The target is dihydrofolate reductase from an uncultured bacterium: MISFIVAITKNHVMARDGGLPWHLKTDKEYYRAKANGHIVVMGSTTFEQVGTSITNREIIVLTRDSSYHPDGVTVAHSIQEALPKTDEEVMVLGGGQVFAAALPYADRMYITEIDAELQGDVFFPQFNRDEWREVSREHHRKDADNEYDFDFVVYDRTK

The starting design is a 64-residue minibinder: SEEEERRRRILRDESRLLRLYDRRNELLRALARSGGGAEARALEDALAENQRKMNEAMRRFAAN

The predicted pose of the binder on its target:
């Protein structure tokens, strides 16, 4: 089972200048809770940013750099190579190119839908809403630790 | 060699998806910088065409 986890704005922004254009403590905790204990797949840029903050069974880094060999990870050079054949849930953590390459294989998406339009330079790939069913939605209001309203949404692929 | 042909098709289809994804990011960034009017409308038309190409590429990839 291939699952995505990502937070996006109304205008589908995932990142700006190598970081997040928002502060959402509750989403940060949700992201960790969904990723911890799973096989995870991510790009090298994402790994350099978050790799040491995740407790996982296996970390798979997708990169085209044949010289990239950090300790403690499995390196893959194509999405086919990066997605293990397993009955367990594999969590795809990004970035945008990894999501785009993995989207044909995805069964479930955990999307944090942030109630804001923000400037950014990395966008979540467009997906066909007819192929996906919303299975849950949990609303969270902004507060001292969370700059915006947002929803934790789960989508399952219907076909 | 059938396995090798399948691998080549998969890599080609992946590369196409990534090029279309990169193009979409370029168009969205350009739209954000635009002053509106004819330029914004042209960029929105290009985004719609990119989306059609993405949908077709996804269908081809799923057929592998």
């Amino acid at each position: 089972m291939i699952s995505f986890i990502v937070a996006i704005t109304k205008n589908h922004v995932m990142a700006r200048d190598g970081g997040l254009p928002w502060h959402l403590k509750t989403d940060k905790e949700y992201y960790r809770a969904k990723a911890n204990g799973h096989i995870v797949v991510m790009g090298s840029t994402t790994f350099e940013q978050v790799g040491t903050s995740i407790t996982n069974r296996e970390i798979i880094v997708l990169t085209r750099d044949s010289s990239y060999h950090p300790d403690g990870v499995t390196v893959a050079h194509s999405i086919q190579e990066a997605l293990p054949k397993t009955d367990e849930e594999v969590m795809v953590l990004g970035g945008g190119q990894v999501f785009a390459a993995a989207l044909p294989y995805a069964d479930r998406m955990y999307i944090t839908e942030i109630d804001a339009e923000l400037q950014g330079d990395v966008f979540f790939p467009q997906f066909n809403r007819d192929e996906w069913r919303e299975v849950s939605r949990e609303h969270h209001r902004k507060d001292a630790d969370n700059e915006y309203d947002f929803d934790f949404v789960v989508y399952d692929r219907t076909k | 060699s059938e396995e090798e042909e399948r691998r080549r098709r998969i890599l080609r289809d992946e590369s196409r998806l990534l090029r279309l994804y990169d193009r979409r990011n370029e168009l969205l960034r350009a739209l954000a910088r635009s002053g509106g009017g004819a330029e914004a409308r042209a960029l929105e038309d290009a985004l719609a065409e990119n989306q059609r190409k993405m949908n077709e590429a996804m269908r081809r990839f799923a057929a592998n």

The site combines the target's helical residues Ile79, Gln80 and Gly96 to Tyr105 with a strand and loop running from Asp121 to Gln126. The binder's first helix supplies most of the contacts, and its second reaches the target's Leu103, Pro104, Tyr105 and Gln126. All structures and binding effects here are computed, not measured, and may be mistaken. Each round makes substitutions in the best binder so far, the running best, and is compared with it.

## Round 1: positions 10 and 24

Changing isoleucine 10 to lysine and arginine 24 to lysine gives a much poorer predicted binder. Lys10 still rests against the target's Gln80. Lys24, however, only grazes the loop where arginine hydrogen-bonded to the target's Phe124 backbone, and binder Asn25 stops packing against the target's Phe123. A positive charge alone does not seem to replace arginine, though either substitution could contribute.

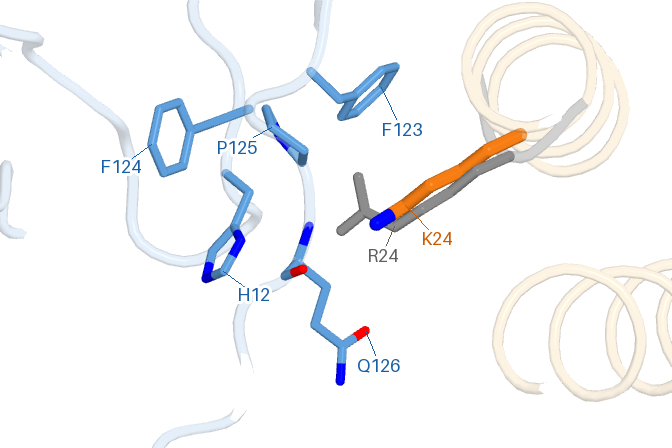
Arginine 24 to lysine near Phe124 and Gln126, with the old side chain gray, the new one orange and target residues blue. These views use one predicted model apiece and draw its polar contacts as dashes; the discussion ignores those that don't recur across predictions.

## Round 2: position 12

Arginine 12 to glutamate has an essentially neutral predicted effect. Neither side chain on this part of the first helix keeps contact with the target, which probably explains why reversing the charge is tolerated. The substitution is not kept.

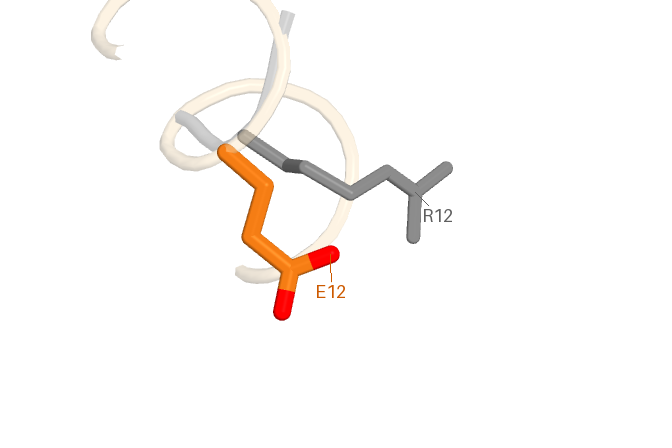
Arginine 12 to glutamate, with no target residue close enough to draw.

## Round 3: positions 11, 21, 24 and 29

Leucine 11 to valine, tyrosine 21 to phenylalanine, arginine 24 to histidine and arginine 29 to glutamine together underperform badly in silico. No reliable binding arrangement emerges. The original residues at 21, 24 and 29 hydrogen-bond to the backbone of the target's Phe123, Phe124 and Asp121, respectively. Disturbing them all at once may unseat the helix.

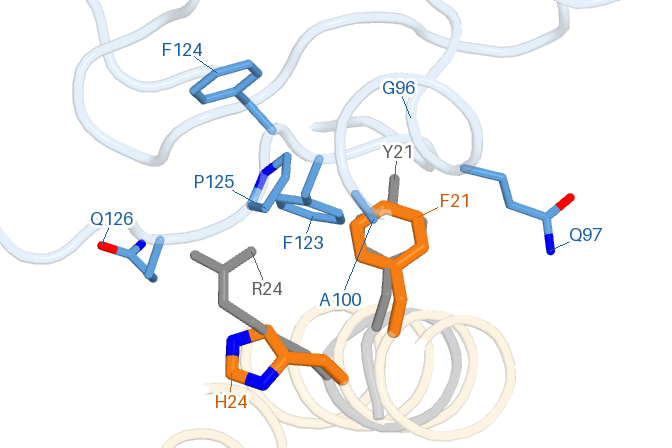
Tyrosine 21 to phenylalanine and arginine 24 to histidine near target Gln97, Phe123 and Phe124.

## Round 4: positions 11 and 25

With leucine 11 to threonine and asparagine 25 to tyrosine, the design is far inferior by the score. Its placement becomes uncertain. Binder Leu11 only brushes the target's Ser78, whereas Asn25 packs against the target's Phe123 and hydrogen-bonds to its backbone. A bulky ring at 25 is therefore the likelier cause.

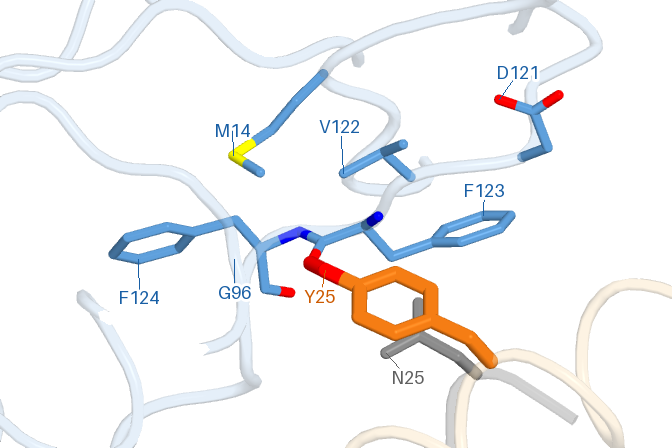
Asparagine 25 to tyrosine near target Asp121, Val122 and Phe123.

## Round 5: position 25

The predicted effect of asparagine 25 to leucine alone is strongly negative. Again the model cannot place the binder with confidence. Leucine is close to asparagine in size but cannot hydrogen-bond through its side chain, suggesting that the target's Phe123 backbone needs a polar partner here.

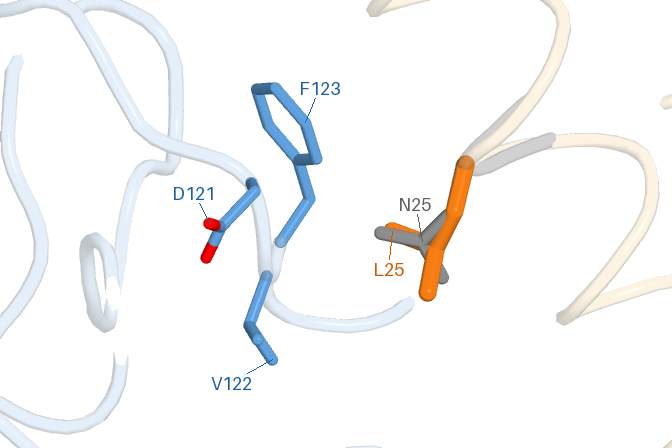
Asparagine 25 to leucine, overlaid on the earlier design's pose, near target Val122 and Phe123.

## Round 6: position 24

Arginine 24 to glutamate outperforms the running best in silico and is carried forward. The side chain still packs against the target's Gln126, but its hydrogen bond moves from the backbone of Phe124 to that of Gln126. Arginine donates hydrogen bonds and glutamate accepts them, so this loop apparently accommodates either, with a better fit for the acceptor.

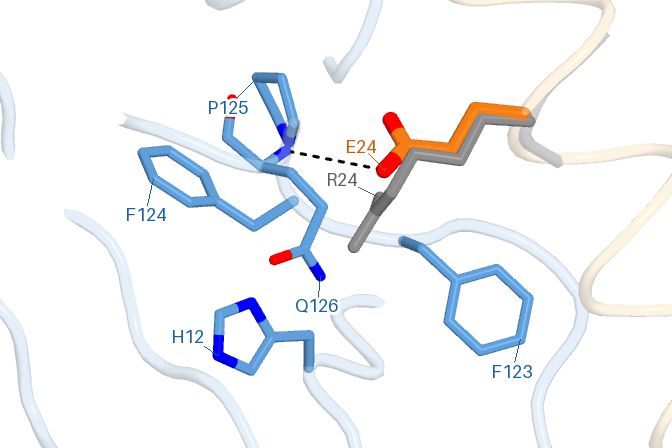
Arginine 24 to glutamate near target Phe124, Pro125 and Gln126.

## Round 7: positions 28 and 51

Leucine 28 to phenylalanine with glutamine 51 to methionine yields a poorer predicted binder. Both keep their partners and reach further: Phe28 touches the target's Gln126 as well as Phe123, and Met51 its Phe127 as well as Gln126. The contacts do not explain the decline, but extra hydrophobic contact evidently guarantees no gain.

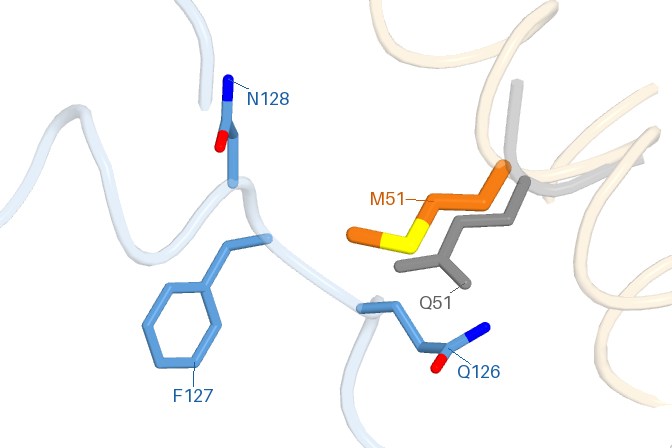
Glutamine 51 to methionine near target Gln126, Phe127 and Asn128.

## Round 8: positions 15, 18, 22 and 62

Serine 15 to aspartate, leucine 18 to proline, aspartate 22 to glutamate and alanine 62 to leucine have a strongly negative predicted effect. The complex has no dependable geometry. Binder positions 15 and 62 had little or no contact, but Leu18 lay against the target's Gln97 and Ala101, and Asp22 hydrogen-bonded to that same glutamine. Proline, which disrupts helices, is the leading suspect.

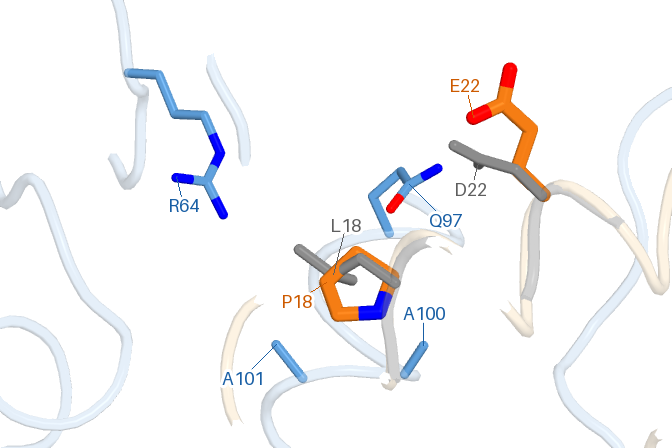
Leucine 18 to proline and aspartate 22 to glutamate near target Gln97 and Ala101.

## Round 9: positions 21 and 29

Pairing tyrosine 21 to phenylalanine with arginine 29 to lysine is far inferior by the score. The ring still sits against the target's Gly96, Gln97, Ala100 and Pro125, but without its hydroxyl it cannot bond to the Phe123 backbone. Binder Lys29 likewise stays against the target's Asp121 while losing the backbone bond there. Packing survives, so the missing hydrogen bonds probably matter, in unknown shares.

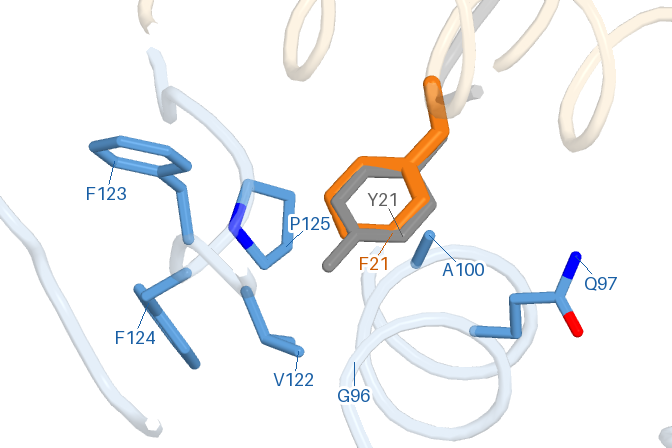
Tyrosine 21 to phenylalanine near target Gly96, Gln97, Phe123 and Pro125.

## Round 10: position 25

Asparagine 25 to valine underperforms by a wide margin in silico. Valine still packs against the target's Phe123 but makes no hydrogen bond to its backbone. Together with the leucine result, this points to the asparagine amide as the important feature, although valine's low helix propensity may add to the cost.

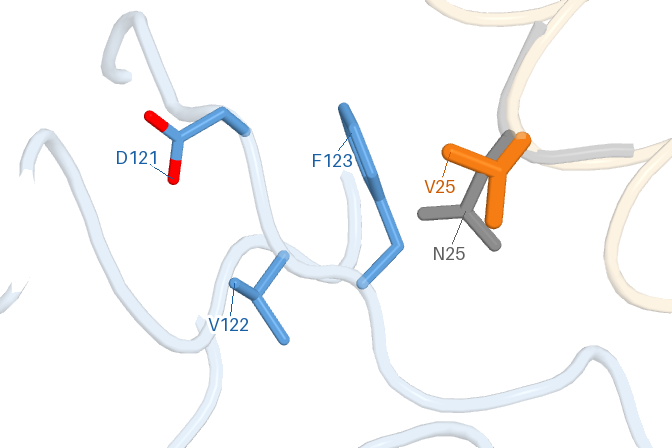
Asparagine 25 to valine near target Asp121, Val122 and Phe123.

## Round 11: positions 10, 11, 21 and 25

Isoleucine 10 to valine, leucine 11 to proline, tyrosine 21 to phenylalanine and asparagine 25 to arginine make a much poorer predicted binder. The model settles on no convincing placement. Both binder side chains that bonded to the target's Phe123 backbone are replaced, and a proline enters the first helix, so several causes are plausible.

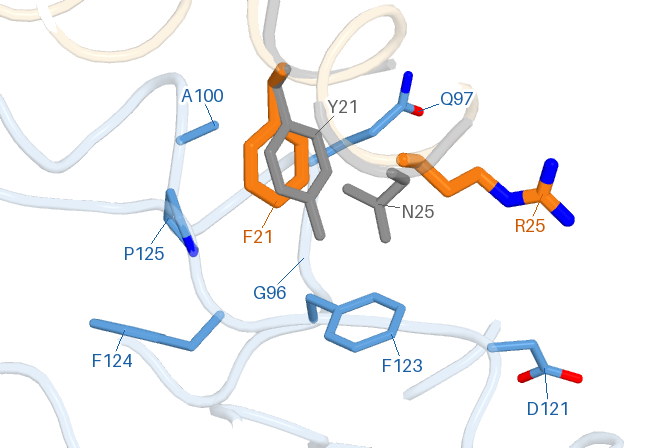
Tyrosine 21 to phenylalanine and asparagine 25 to arginine, overlaid on the earlier design's pose, near target Gln97 and Phe123.

## Round 12: positions 18 and 58

Leucine 18 to isoleucine plus methionine 58 to leucine is superior by the score, and both enter the running best. Each keeps its target partners: Gln97 and Ala101 for position 18, Leu103 and Pro104 for position 58. Elsewhere, binder Glu14 gains packing against the target's Ser78 and Ala101, and binder Asn55 against its Gln126. The reshaped hydrophobic side chains may seat the helices better, but neither can be credited alone.

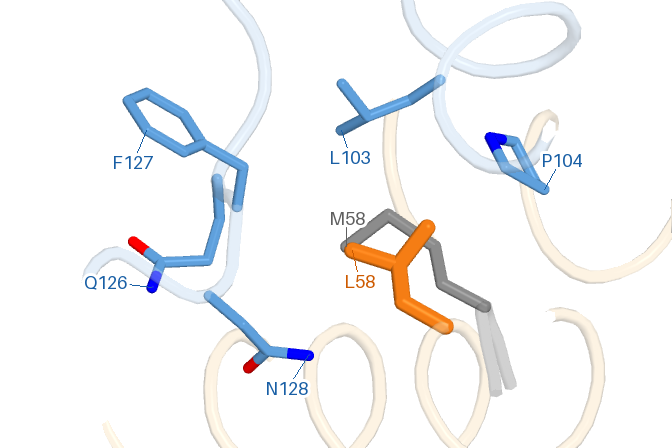
Methionine 58 to leucine near target Leu103 and Pro104.

## Round 13: positions 54 and 61

For methionine 54 to histidine with phenylalanine 61 to leucine, the predicted effect is negative. Binder His54 hardly reaches the target's Gln126, against which methionine packed, and binder Asn55 loses its hydrogen bond and packing there. The smaller Leu61 retains the target's Pro104 but not Tyr105. The second helix seems to loosen at both patches.

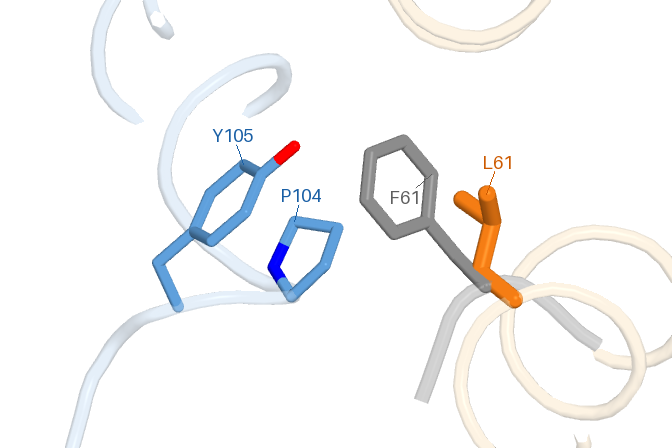
Phenylalanine 61 to leucine near target Pro104 and Tyr105.

## Round 14: positions 10, 18, 51 and 61

Isoleucine 10 to phenylalanine, isoleucine 18 to lysine, glutamine 51 to arginine and phenylalanine 61 to arginine underperform severely in silico. No trustworthy complex results. Positive charges replace the hydrophobic side chains that covered the target's Ala101, Pro104 and Tyr105, a probable mismatch, though the substitutions cannot be separated.

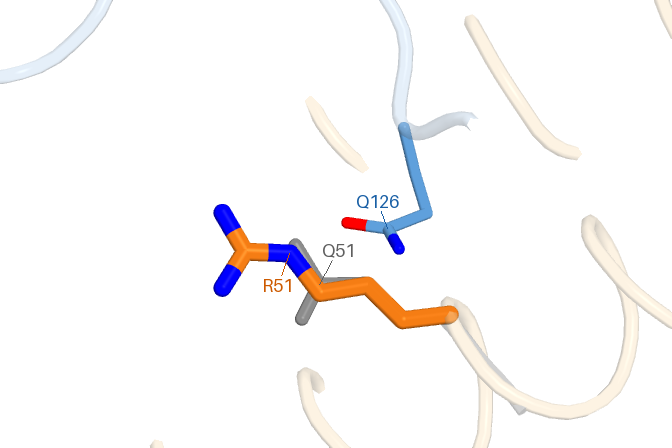
Glutamine 51 to arginine, overlaid on the earlier design's pose, near target Gln126.

## Round 15: positions 24 and 55

Glutamate 24 to arginine with asparagine 55 to aspartate is inferior by the score. Binder Arg24 regains its bond to the target's Phe124 backbone and also bonds to Gln126. Binder Asp55 loses the bonds and packing that asparagine had with the target's Gln126 and Asn128, and binder Met54 also leaves Gln126. The result agrees with round 6's preference for glutamate, though position 55 may share the cost.

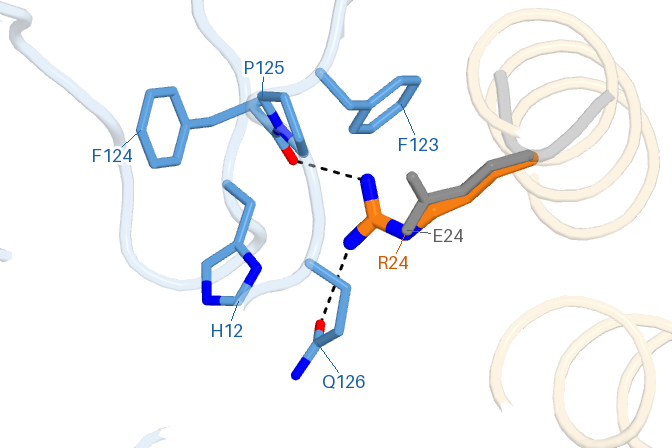
Glutamate 24 to arginine near target Phe124 and Gln126.

## Round 16: positions 28 and 61

Combining leucine 28 to isoleucine and phenylalanine 61 to methionine produces a far poorer predicted binder. Ile28 still meets the target's Phe123, and Met61 its Pro104 and Tyr105. Binder Met54 and Asn55 lose their hold on the target's Gln126, hinting at a shifted second helix, but the contacts do not readily explain so large a drop.

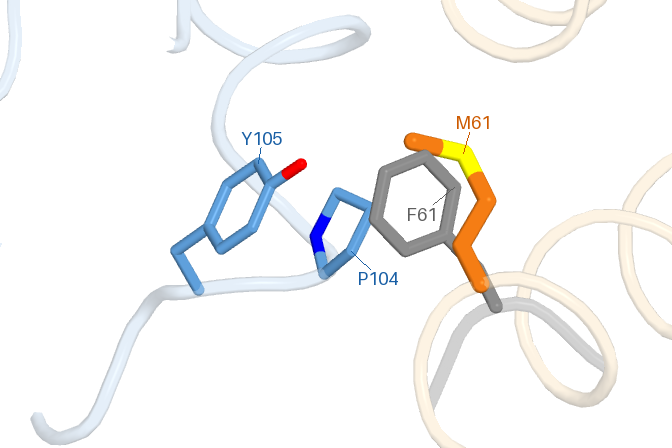
Phenylalanine 61 to methionine near target Pro104 and Tyr105.

## Round 17: position 32

Alanine 32 to glycine performs about the same in silico and is not kept. Neither residue has a lasting contact with the target, and any extra flexibility late in the first helix appears harmless.

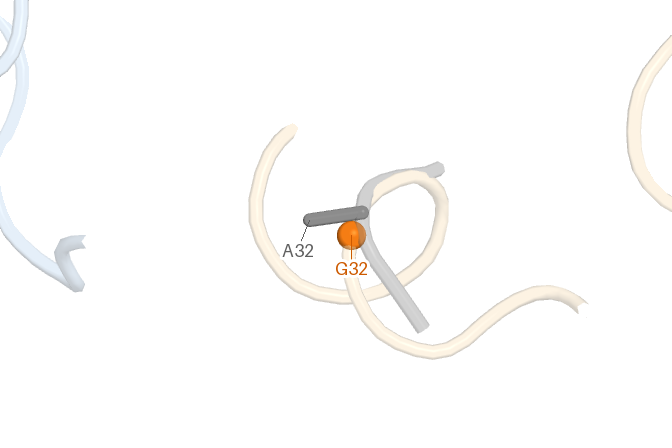
Alanine 32 to glycine, with no target residue close enough to draw.

## Round 18: positions 12, 34, 58 and 61

Arginine 12 to glutamate, serine 34 to threonine, leucine 58 to methionine and phenylalanine 61 to leucine have a positive predicted effect, and all are kept. Binder positions 12 and 34, the latter in a loop, make no steady contact. Met58 keeps the target's Leu103 and Pro104, while Leu61 keeps only Pro104. Binder Leu17 gains the target's Ala100, but binder Glu14 stops packing against Ala101, as do binder Met54 and Asn55 against Gln126.

These contacts leave the gain unexplained. Leu61 also appeared in the poorer design of round 13, so its value may depend on the accompanying substitutions.

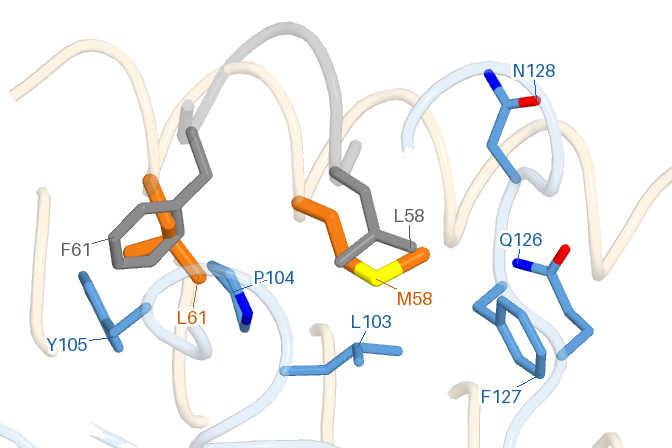
Leucine 58 to methionine and phenylalanine 61 to leucine near target Leu103, Pro104 and Tyr105.

## What the predictions favor

The best design overall comes from round 18: SEEEERRRRILEDESRLIRLYDRENELLRALARTGGGAEARALEDALAENQRKMNEAMRRLAAN

It differs from the start at Glu12, Ile18, Glu24, Thr34 and Leu61, and is a far better predicted binder, with a confidently modelled interface.

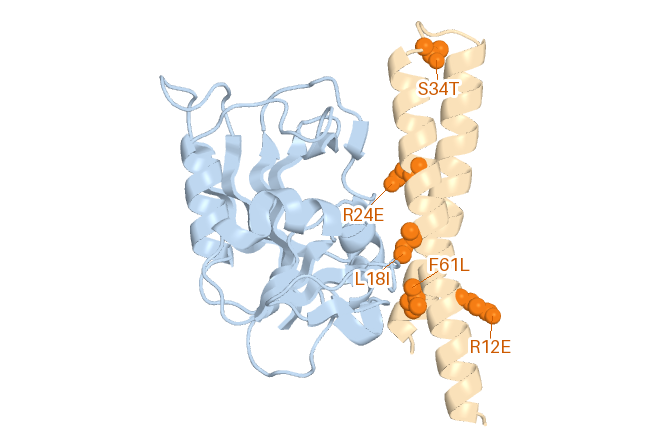
The final complex, with the target pale blue, the binder pale orange and side chains that differ from the start as orange spheres.

The predictions favor a first helix whose polar side chains bond to the target's exposed backbone. Binder Tyr21 and Asn25 engage the target's Phe123, Arg29 its Asp121, and Glu24 its Gln126. Single substitutions support asparagine at 25 and glutamate at 24, while the evidence for Tyr21 and Arg29 comes from combinations. Binder Glu14 and Asp22, never varied alone, bond to the target's Ile79 backbone and Gln97.

Around these bonds, the favored side chains are hydrophobic and moderate in size. Binder Leu17, Ile18, Met58 and Leu61 cover the target's Ala100, Ala101, Leu103 and Pro104, with Ile10 against its Gln80 and Leu28 against its Phe123. Binder positions 12 and 32 tolerate the changes tried.

The predictions argue against trading a backbone hydrogen bond for packing alone, especially at binder position 25. Less directly, they discourage proline in the first helix, positive charges over the hydrophobic patch, and judging a substitution only by the contacts it adds.